The target is subunit 2 of the COP9 signalosome, a eukaryotic complex that regulates cullin-RING ubiquitin ligases. The site is a mostly helical surface that includes a short connecting loop, and the binder is an antibody Fv, a pair of heavy and light variable domains.

The target sequence, which may be only part of the protein, is: MYTEQKNNKALKKLYEQAQQAIQSKSAIPHPLILGVIRECGGKMHLREGQFDRAHTDFFEAFKNYDESGSPRRITCLKYLVLANMLIRMNKKLLR

The starting antibody is: VH: DVQLQESGPSLVKPSQTLSLTCSVTGDSIALDPWSWIRKFPGNRLEYMGYVFSERSTGYNPSLKSRISITRDTSKNQYYLDLNSVTTEDTATYYCANIFLDYWGQGTLVTVSA VL: DIVLTQSPATLSVTPGNSVSLSCRASQSVLSYLHWYQQKSHESPRLLIKAASTRLSGIPSRFSGSGSGTDFTLSINSVETEDFGMYFCQQDFSSPTTFGGGTKLEIK

Co-folded model of the target and the binder:
């Protein structure tokens, strides 16, 4: 738990830095690279309970992997469905 | 209890746009992507594409210039538009979820003069 | 596109006998290979996902095997309700593609 929490904070920082570097350089990274970044971001947001953000990340990962033809898109779909379920459960609990 | 049902015309003339509706019941379409598939005479199946939102679609490259898949979450429906059809577009059209484990019943569309 | 070649095109069998249906991919799809049944006037029904995982509610007489490029759907002791078309499908690479099908018919 403690070690995982430290790794999550470092991972979040790296994710945000990668996103800013991509935007500022106007580079066009290969969709596979974009897919990996968003998949990692989705997993990070799931661990932090940010289910809406995780859902967005996994869909963007899916879209990028699909454009590159990667089978990793299938894994992202499973995570997308999980995030969807968690969003729905969270809304029920808040009622 | 997810159910999908295709609806639309069964006959379309060449050069027109083929337009179909998929009505989904038992679950919301809002947070998942949804697919269209067709089966030609002779049993060849073709994945056509999916829609997630107006800006988030994925199309088979073979159809890219002619296909549009859209949705209306308030009606829980999504749509297929295939432009400039020919007799080679005669097929049974299915809607399905992204994993292709829930399918509609299919609707035969004939393209004929 | 990954081409899936199914053989034979038609399989005639007496109920009670066993059959094997072949699906060959033009390049490796690992285990991203799925099997569907389609009876007349019905939509496709997913039987086996990921080469060998039978879906809930599918009879145990159906089994799948293989990986890479060569895949087999086996039906032990074919029953009369098993007659129809069988398709393989890959989702390893986009676009998803299907095999040409095997028709299973009564002998």
């Amino acid at each position: 738990m403690y070690t995982e929490q430290k790794n999550n904070k470092a991972l979040k920082k790296l994710y945000e830095q990668a996103q800013q570097a991509i935007q500022s350089k106007s580079a066009i990274p290969h969709p596979l690279i974009l897919g990996v970044i968003r998949e990692c971001g989705g997993k990070m947001h799931l661990r932090e309970g940010q289910f809406d953000r995780a859902h967005t990340d996994f869909f963007e990962a899916f879209k990028n992997y699909d454009e590159s033809g990667s089978p990793r898109r299938i894994t992202c779909l499973k995570y997308l469905v999980l995030a969807n379920m968690l969003i729905r459960m969270n809304k029920k609990l808040l009622r | 209890d997810v159910q999908l049902q295709e609806s639309g015309p069964s006959l379309v003339k060449p050069s027109q746009t083929l337009s179909l509706t998929c009505s989904v019941t038992g679950d919301s379409i809002a947070l998942d992507p949804w697919s269209w598939i067709r089966k030609f005479p002779g049993n060849r199946l073709e994945y056509m594409g999916y829609v997630f939102s107006e800006r988030s679609t994925g199309y088979n490259p073979s159809l890219k210039s002619r296909i549009s898949i859209t949705r209306d979450t308030s009606k829980n429906q999504y749509y297929l538009d295939l432009n400039s059809v020919t007799t080679e577009d005669t097929a049974t059209y299915y809607c399905a979820n992204i994993f292709l484990d829930y399918w509609g019943q299919g609707t035969l569309v004939t393209v004929s003069a | 596109d990954i081409v899936l070649t199914q053989s034979p095109a038609t399989l005639s069998v007496t109920p009670g006998n066993s059959v094997s249906l072949s699906c060959r991919a033009s390049q490796s799809v690992l285990s991203y290979l799925h099997w569907y049944q389609q009876k007349s006037h019905e939509s496709p029904r997913l039987l086996i996902k990921a080469a060998s995982t039978r879906l809930s509610g599918i009879p145990s007489r159906f089994s799948g095997s293989g990986s890479g490029t060569d895949f087999t759907l086996s039906i032990n002791s074919v029953e009369t309700e098993d007659f129809g078309m069988y398709f393989c499908q890959q989702d390893f690479s986009s676009p998803t593609t299907f095999g040409g099908g095997t028709k299973l018919e009564i002998k």

None of these antibodies has been made or assayed; the structures and binding outcomes are all computed. Antibody residues carry H: for the heavy chain or L: for the light, while target residues have no prefix. Numbering runs sequentially along each chain and follows no antibody scheme. Each round makes substitutions in the parent sequence, meaning the best design so far.

Is a variant with H:Ser28Ala, H:Tyr50Leu and H:Phe52Gly better, worse or tied? In the parent sequence, H:Ser28 grazes Arg88, H:Tyr50 rests against Phe62, and H:Phe52 meets His55 and Phe59. The prediction is far worse, with no reliable placement on the target. Stripping two rings from an aromatic patch is a plausible cause, although the substitutions cannot be judged separately.

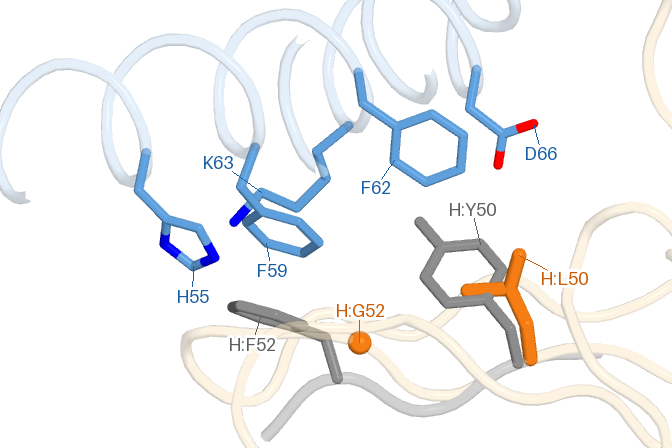
H:Tyr50Leu and H:Phe52Gly are laid onto the earlier pose near His55, Phe59 and Phe62, with old side chains gray, new ones orange and target residues blue. The close-ups each come from a single predicted structure, whose polar contacts are dashed; a bond that most other predictions lack is treated as absent in the text.

Does L:Ser94Asn, which replaces a serine hydrogen-bonded to Asp66 and Arg73, enhance computed affinity? Yes, predicted affinity is enhanced, and this becomes the parent sequence. The asparagine keeps those partners and also bonds to the backbone of Asp66, while several heavy-chain contacts shift. Its longer amide side chain probably reaches polar groups that serine cannot engage all at once.

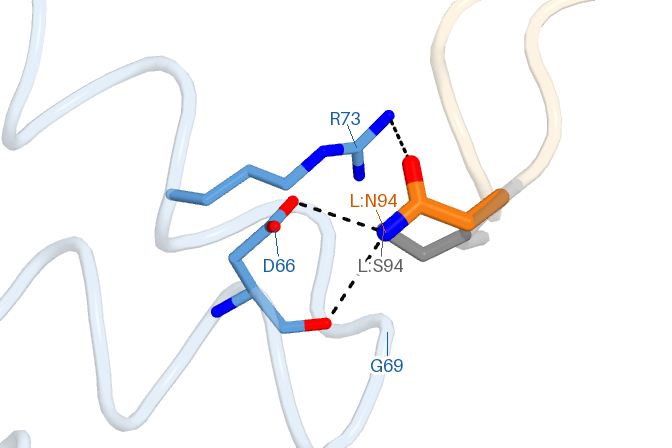
L:Ser94Asn is shown with Asp66, Gly69 and Arg73.

Would you expect H:Ala30Leu, at a position in the first heavy-chain loop with no lasting target contact, to loosen the antibody's hold? No, the modelled hold is about the same, and the parent sequence stays. Leucine finds no steady partner either, which may be why the extra bulk matters so little.

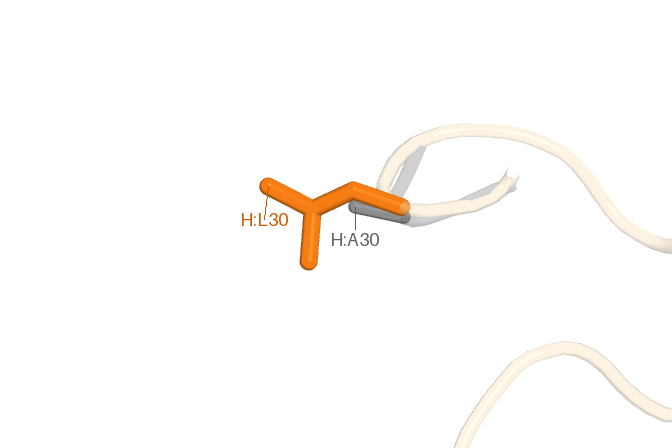
H:Ala30Leu is shown with no target residue close enough to draw.

Is a variant with H:Leu31Asp, H:Tyr50Phe and L:Phe92Gly predicted to bind less or more avidly? H:Leu31 lies against His55 and Asn84, with its backbone bonded to His55. H:Tyr50 touches Phe62 and hydrogen-bonds to Asp66, while L:Phe92 covers Pro71 and bonds to Arg73 through its backbone. Far less avidly, the prediction says, and no dependable pose emerges. Losing nonpolar packing on both chains along with the tyrosine hydroxyl may be too much at once.

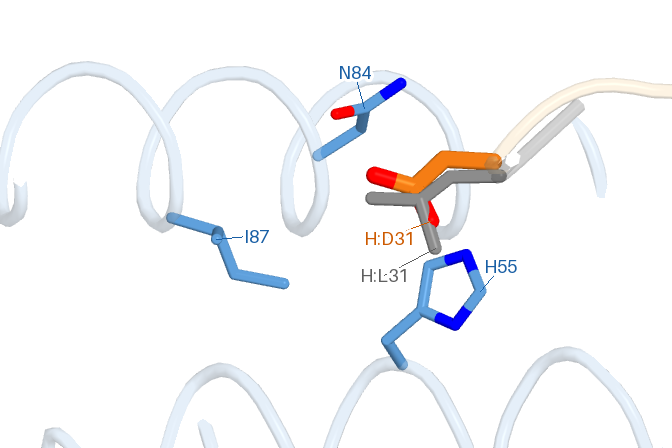
H:Leu31Asp is laid onto the earlier pose beside His55, Asn84 and Ile87.

Are H:Leu31Asn, L:Tyr32Ile and L:Asp91Glu together neutral for modelled binding? Besides the leucine at His55 and Asn84, this round alters a tyrosine lying on Pro71 and Ile74, and an aspartate that touches Ile74 and bonds to Arg73 through its backbone. No, the set is predicted to be highly detrimental, leaving the complex uncertain. Both light-chain substitutions reshape the surface facing Ile74, which could spoil the fit.

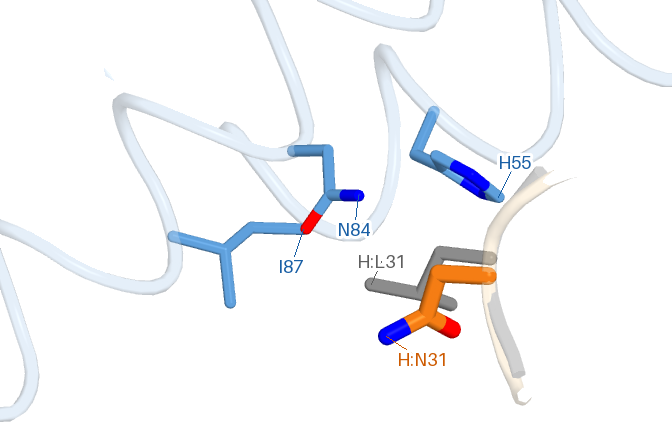
H:Leu31Asn is overlaid on the earlier pose with His55, Asn84 and Ile87.

Is a variant with H:Leu31Phe, H:Asp32Thr and H:Ile98Leu predicted to bind more strongly? The leucine contacts His55 and Asn84, the aspartate hydrogen-bonds to Asn84, and the isoleucine leans on Leu77. No, it is predicted to bind far more weakly. Even exchanging isoleucine for leucine moves a branch point and can disturb packing, but without a trustworthy structure the cause stays open.

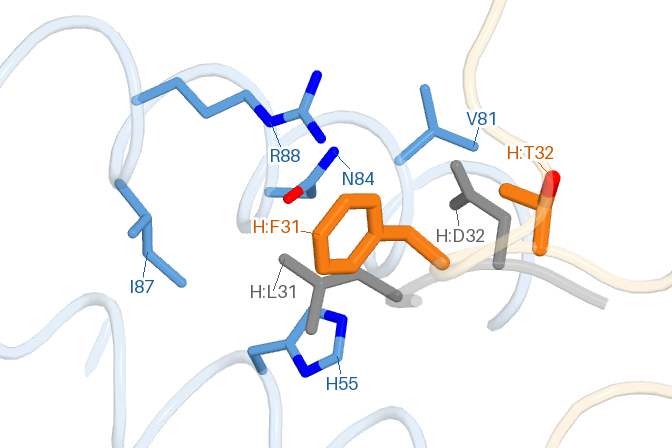
H:Leu31Phe and H:Asp32Thr appear with His55, Val81, Asn84 and Arg88.

How would you rate H:Ile98Gly alone, which removes the side chain touching Leu77: better, worse or a tie? It is computed to be far worse, and the antibody has no clear position on the target. The hydrophobic contact probably matters, though glycine may also make the third heavy-chain loop too flexible.

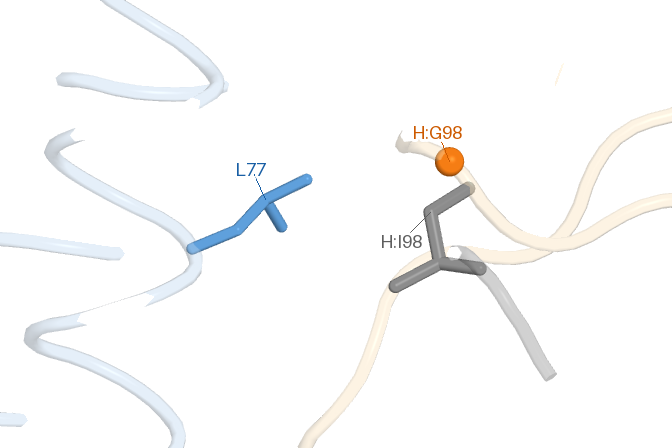
H:Ile98Gly is shown next to Leu77.

Does L:Ser93Tyr, at a serine that only brushes Gly69 and Arg73, enhance computed affinity over the parent sequence? No, predicted affinity is diminished, and the binding geometry becomes doubtful. Such faint contacts do little to explain the loss; perhaps a rigid ring is hard to accommodate beside the target's loop.

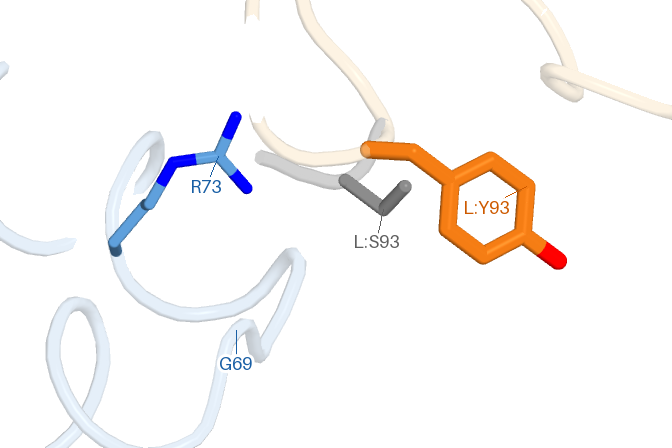
L:Ser93Tyr is shown with Gly69 and Arg73.

Would H:Leu31His be expected to loosen the hold, given that the leucine sits against His55 and Asn84? No, the predicted hold is essentially unchanged, and the substitution is not kept. Histidine preserves that packing and the backbone bond to His55, although H:Asp32 loses its bond to Asn84. This position apparently has no special need for leucine.

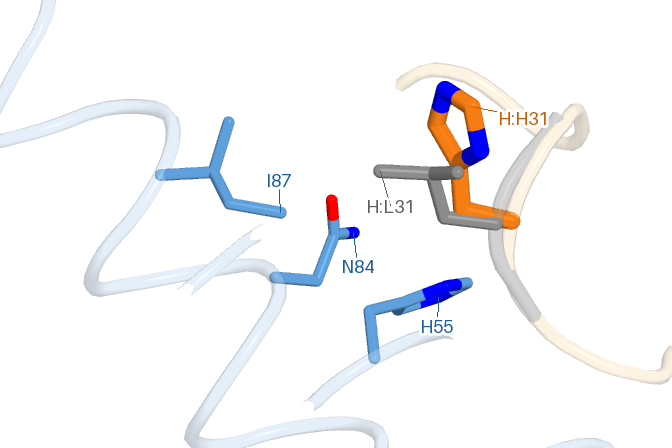
H:Leu31His appears beside His55, Asn84 and Ile87.

With H:Leu31Gly, which removes that same side chain from His55 and Asn84, is the antibody expected to bind less or more avidly? More avidly, by prediction, so glycine joins the parent sequence. The backbone bond to His55 survives, and the backbone of H:Ala30 now bonds to Asn84, though some packing is lost here and elsewhere. Glycine may let the loop settle where its main chain serves the target better.

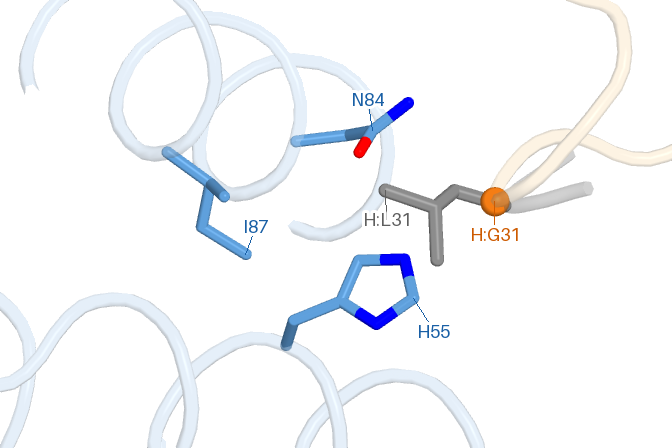
H:Leu31Gly appears beside His55, Asn84 and Ile87.

Is H:Tyr50Trp neutral, considering that the tyrosine contacts Phe62 and hydrogen-bonds to Asp66? Yes, it is predicted to be roughly neutral, and the parent sequence keeps tyrosine. Tryptophan spreads across Phe59, Phe62 and Asp66, but the hydrogen bond to Asp66 disappears, as does the one from H:Asp32 to Asn84. Broader packing may offset the polar losses.

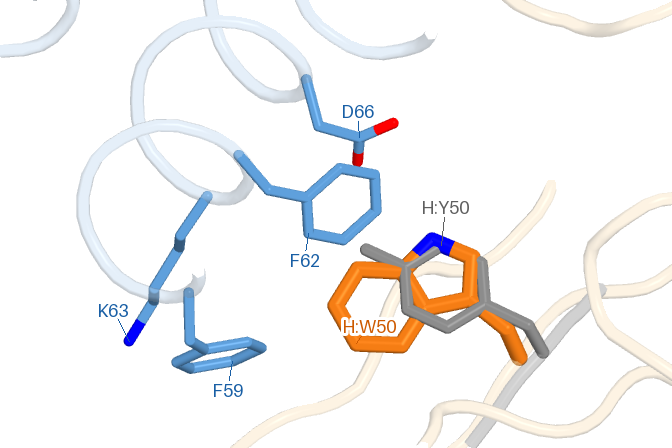
H:Tyr50Trp is shown with Phe59, Phe62, Lys63 and Asp66.

Are H:Gly31Glu, H:Ser56Gly and L:Phe92Arg predicted to give stronger binding? The glycine's backbone bonds to His55, the serine touches Phe59 and Lys63, and the phenylalanine meets Pro71 and Arg73. No, computed binding is far weaker. Glutamate and arginine retain their predecessors' contacts, and glutamate adds packing on His55 and Asn84, but H:Gly56 disengages and H:Ala30 loses its bond to Asn84. Undoing the loop arrangement that came with H:Gly31 may be part of the cost.

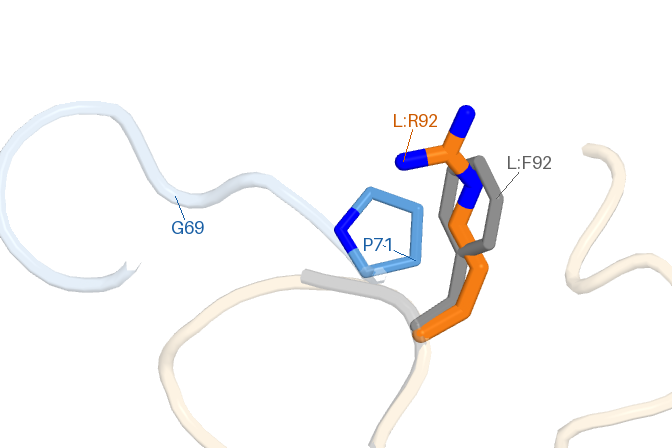
L:Phe92Arg is shown near Gly69 and Pro71.

Is the combination of H:Ala30Leu, H:Tyr50Phe and H:Phe52Gly better, worse or a tie? Here the alanine's backbone bonds to Asn84 and Arg88, the tyrosine engages Phe62 and Asp66, and the phenylalanine rests on Phe59 and Leu80. It is far worse in the prediction, with no convincing complex. Both variants containing H:Phe52Gly fare badly, suggesting that this ring matters, though neither isolates it.

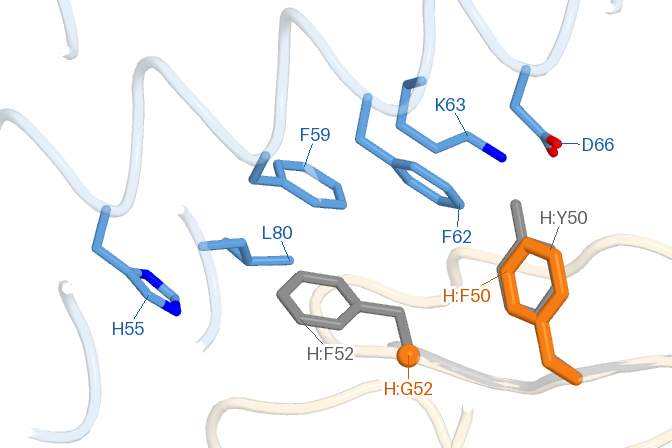
H:Tyr50Phe and H:Phe52Gly are laid onto the earlier pose near Phe59, Phe62, Asp66 and Leu80.

Do H:Gly31Tyr, H:Pro33Ala and H:Phe99Tyr enhance predicted affinity? The glycine bonds to His55, the proline skims Leu77 and Leu80, and the phenylalanine nestles against Leu77, Lys78 and Val81. No, expected affinity is greatly diminished, and the pose is unresolved. Bulk replacing glycine, the loss of proline's stiffness or a hydroxyl entering a largely nonpolar patch could each contribute.

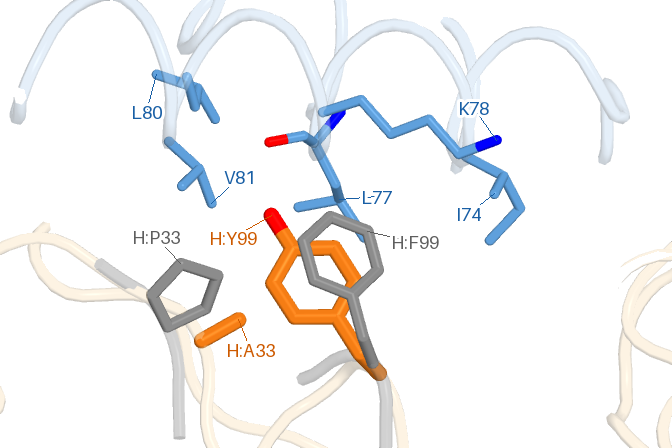
H:Phe99Tyr and H:Pro33Ala appear with Leu77, Lys78, Leu80 and Val81.

Would you expect L:Asp91Thr to loosen the hold, when the aspartate touches Ile74 and bonds to Arg73 through its backbone? Yes, the modelled hold loosens sharply, and no credible placement remains. Threonine has the same backbone groups, so the cause presumably lies in the side chain's shape or lost charge. Glutamate kept the charge and also fared poorly, though alongside other substitutions.

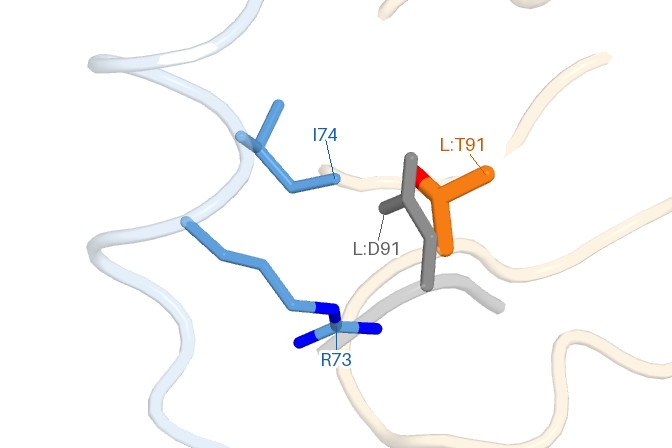
L:Asp91Thr is shown with Arg73 and Ile74.

Is a variant with H:Asp27Phe, H:Tyr50Trp and L:Ser93Arg computed to bind less or more avidly? The aspartate forms a salt bridge with Arg88, the tyrosine engages Phe62 and Asp66, and the serine lightly contacts Gly69 and Arg73. It is predicted to bind more avidly, and all three enter the parent sequence. H:Phe27 lies against Arg88, H:Trp50 against Phe62 and L:Arg93 against Pro71. An aromatic ring can pack well on arginine, which may compensate for the salt bridge. Since tryptophan alone was neutral, the gain likely involves one or both of its companions.

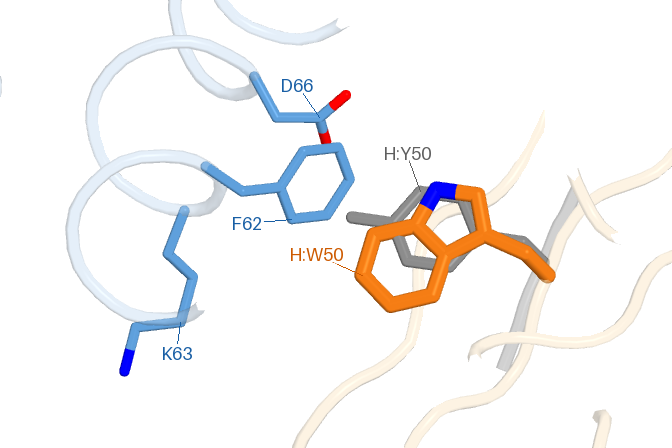
H:Tyr50Trp is shown with Phe62, Lys63 and Asp66.

Are H:Ala30Leu, H:Asp32Leu and H:Ser56Asp neutral as a set? The alanine's backbone bonds to Asn84 and Arg88, the aspartate bonds to Asn84, and the serine touches Phe59. No, they are predicted to be beneficial and are carried forward. H:Leu32 fits against Leu80, Val81 and Asn84, H:Asp56 adds a salt bridge to Lys63 while staying on Phe59, and H:Leu30 keeps the backbone bonds. Elsewhere, H:Phe27 reaches Met85 and H:Trp50 bonds to Asp66. The added hydrophobic cover and charge pairing are likely contributors, but their shares are unknown.

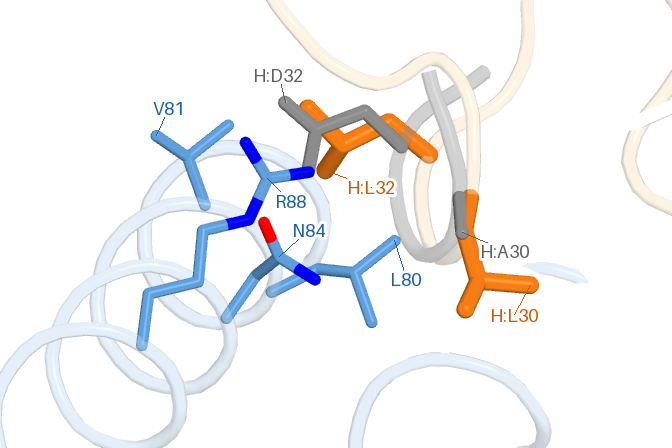
H:Asp32Leu and H:Ala30Leu appear with Leu80, Val81, Asn84 and Arg88.

That variant is the best overall, with a confidently modelled interface and far better predicted binding than the starting antibody: VH: DVQLQESGPSLVKPSQTLSLTCSVTGFSILGLPWSWIRKFPGNRLEYMGWVFSERDTGYNPSLKSRISITRDTSKNQYYLDLNSVTTEDTATYYCANIFLDYWGQGTLVTVSA VL: DIVLTQSPATLSVTPGNSVSLSCRASQSVLSYLHWYQQKSHESPRLLIKAASTRLSGIPSRFSGSGSGTDFTLSINSVETEDFGMYFCQQDFRNPTTFGGGTKLEIK

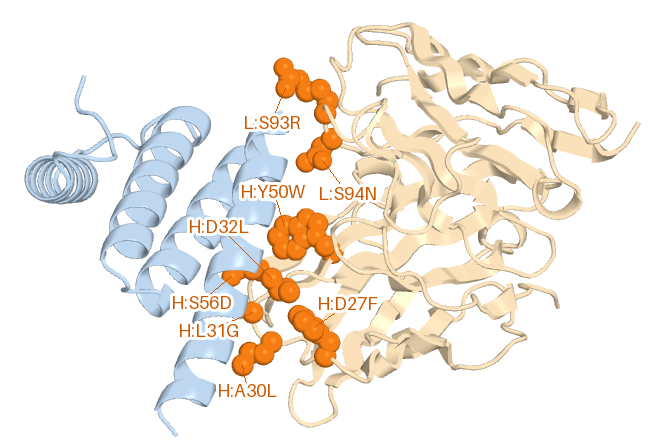
The final complex shows the target in pale blue and the antibody in pale orange, with side chains that differ from the start as orange spheres.

For this target, the predictions favor a hydrophobic center bordered by well-placed polar groups. H:Leu32, H:Pro33, H:Ile98 and H:Phe99 supply nonpolar cover for Leu77, Leu80 and Val81, while aromatic rings at H:50 and H:52 meet Phe59 and Phe62. Around them, the best design places an acid at H:56 opposite Lys63 and a ring at H:27 against Met85 and Arg88, although each arrived with other substitutions. Glycine is preferred at H:31, in a loop that uses its backbone to bond with His55, Asn84 and Arg88.

On the light chain, the predictions favor asparagine at L:94 for hydrogen bonds to Asp66 and Arg73, and keeping aspartate at L:91. The best design also retains the rings of L:Tyr32 and L:Phe92 around Pro71 and Ile74. The clearest substitutions to avoid are glycine at H:98, threonine at L:91 and tyrosine at L:93, each of which lowers predicted binding on its own. Removing the ring at H:52 also looks risky, though that evidence comes only from combinations.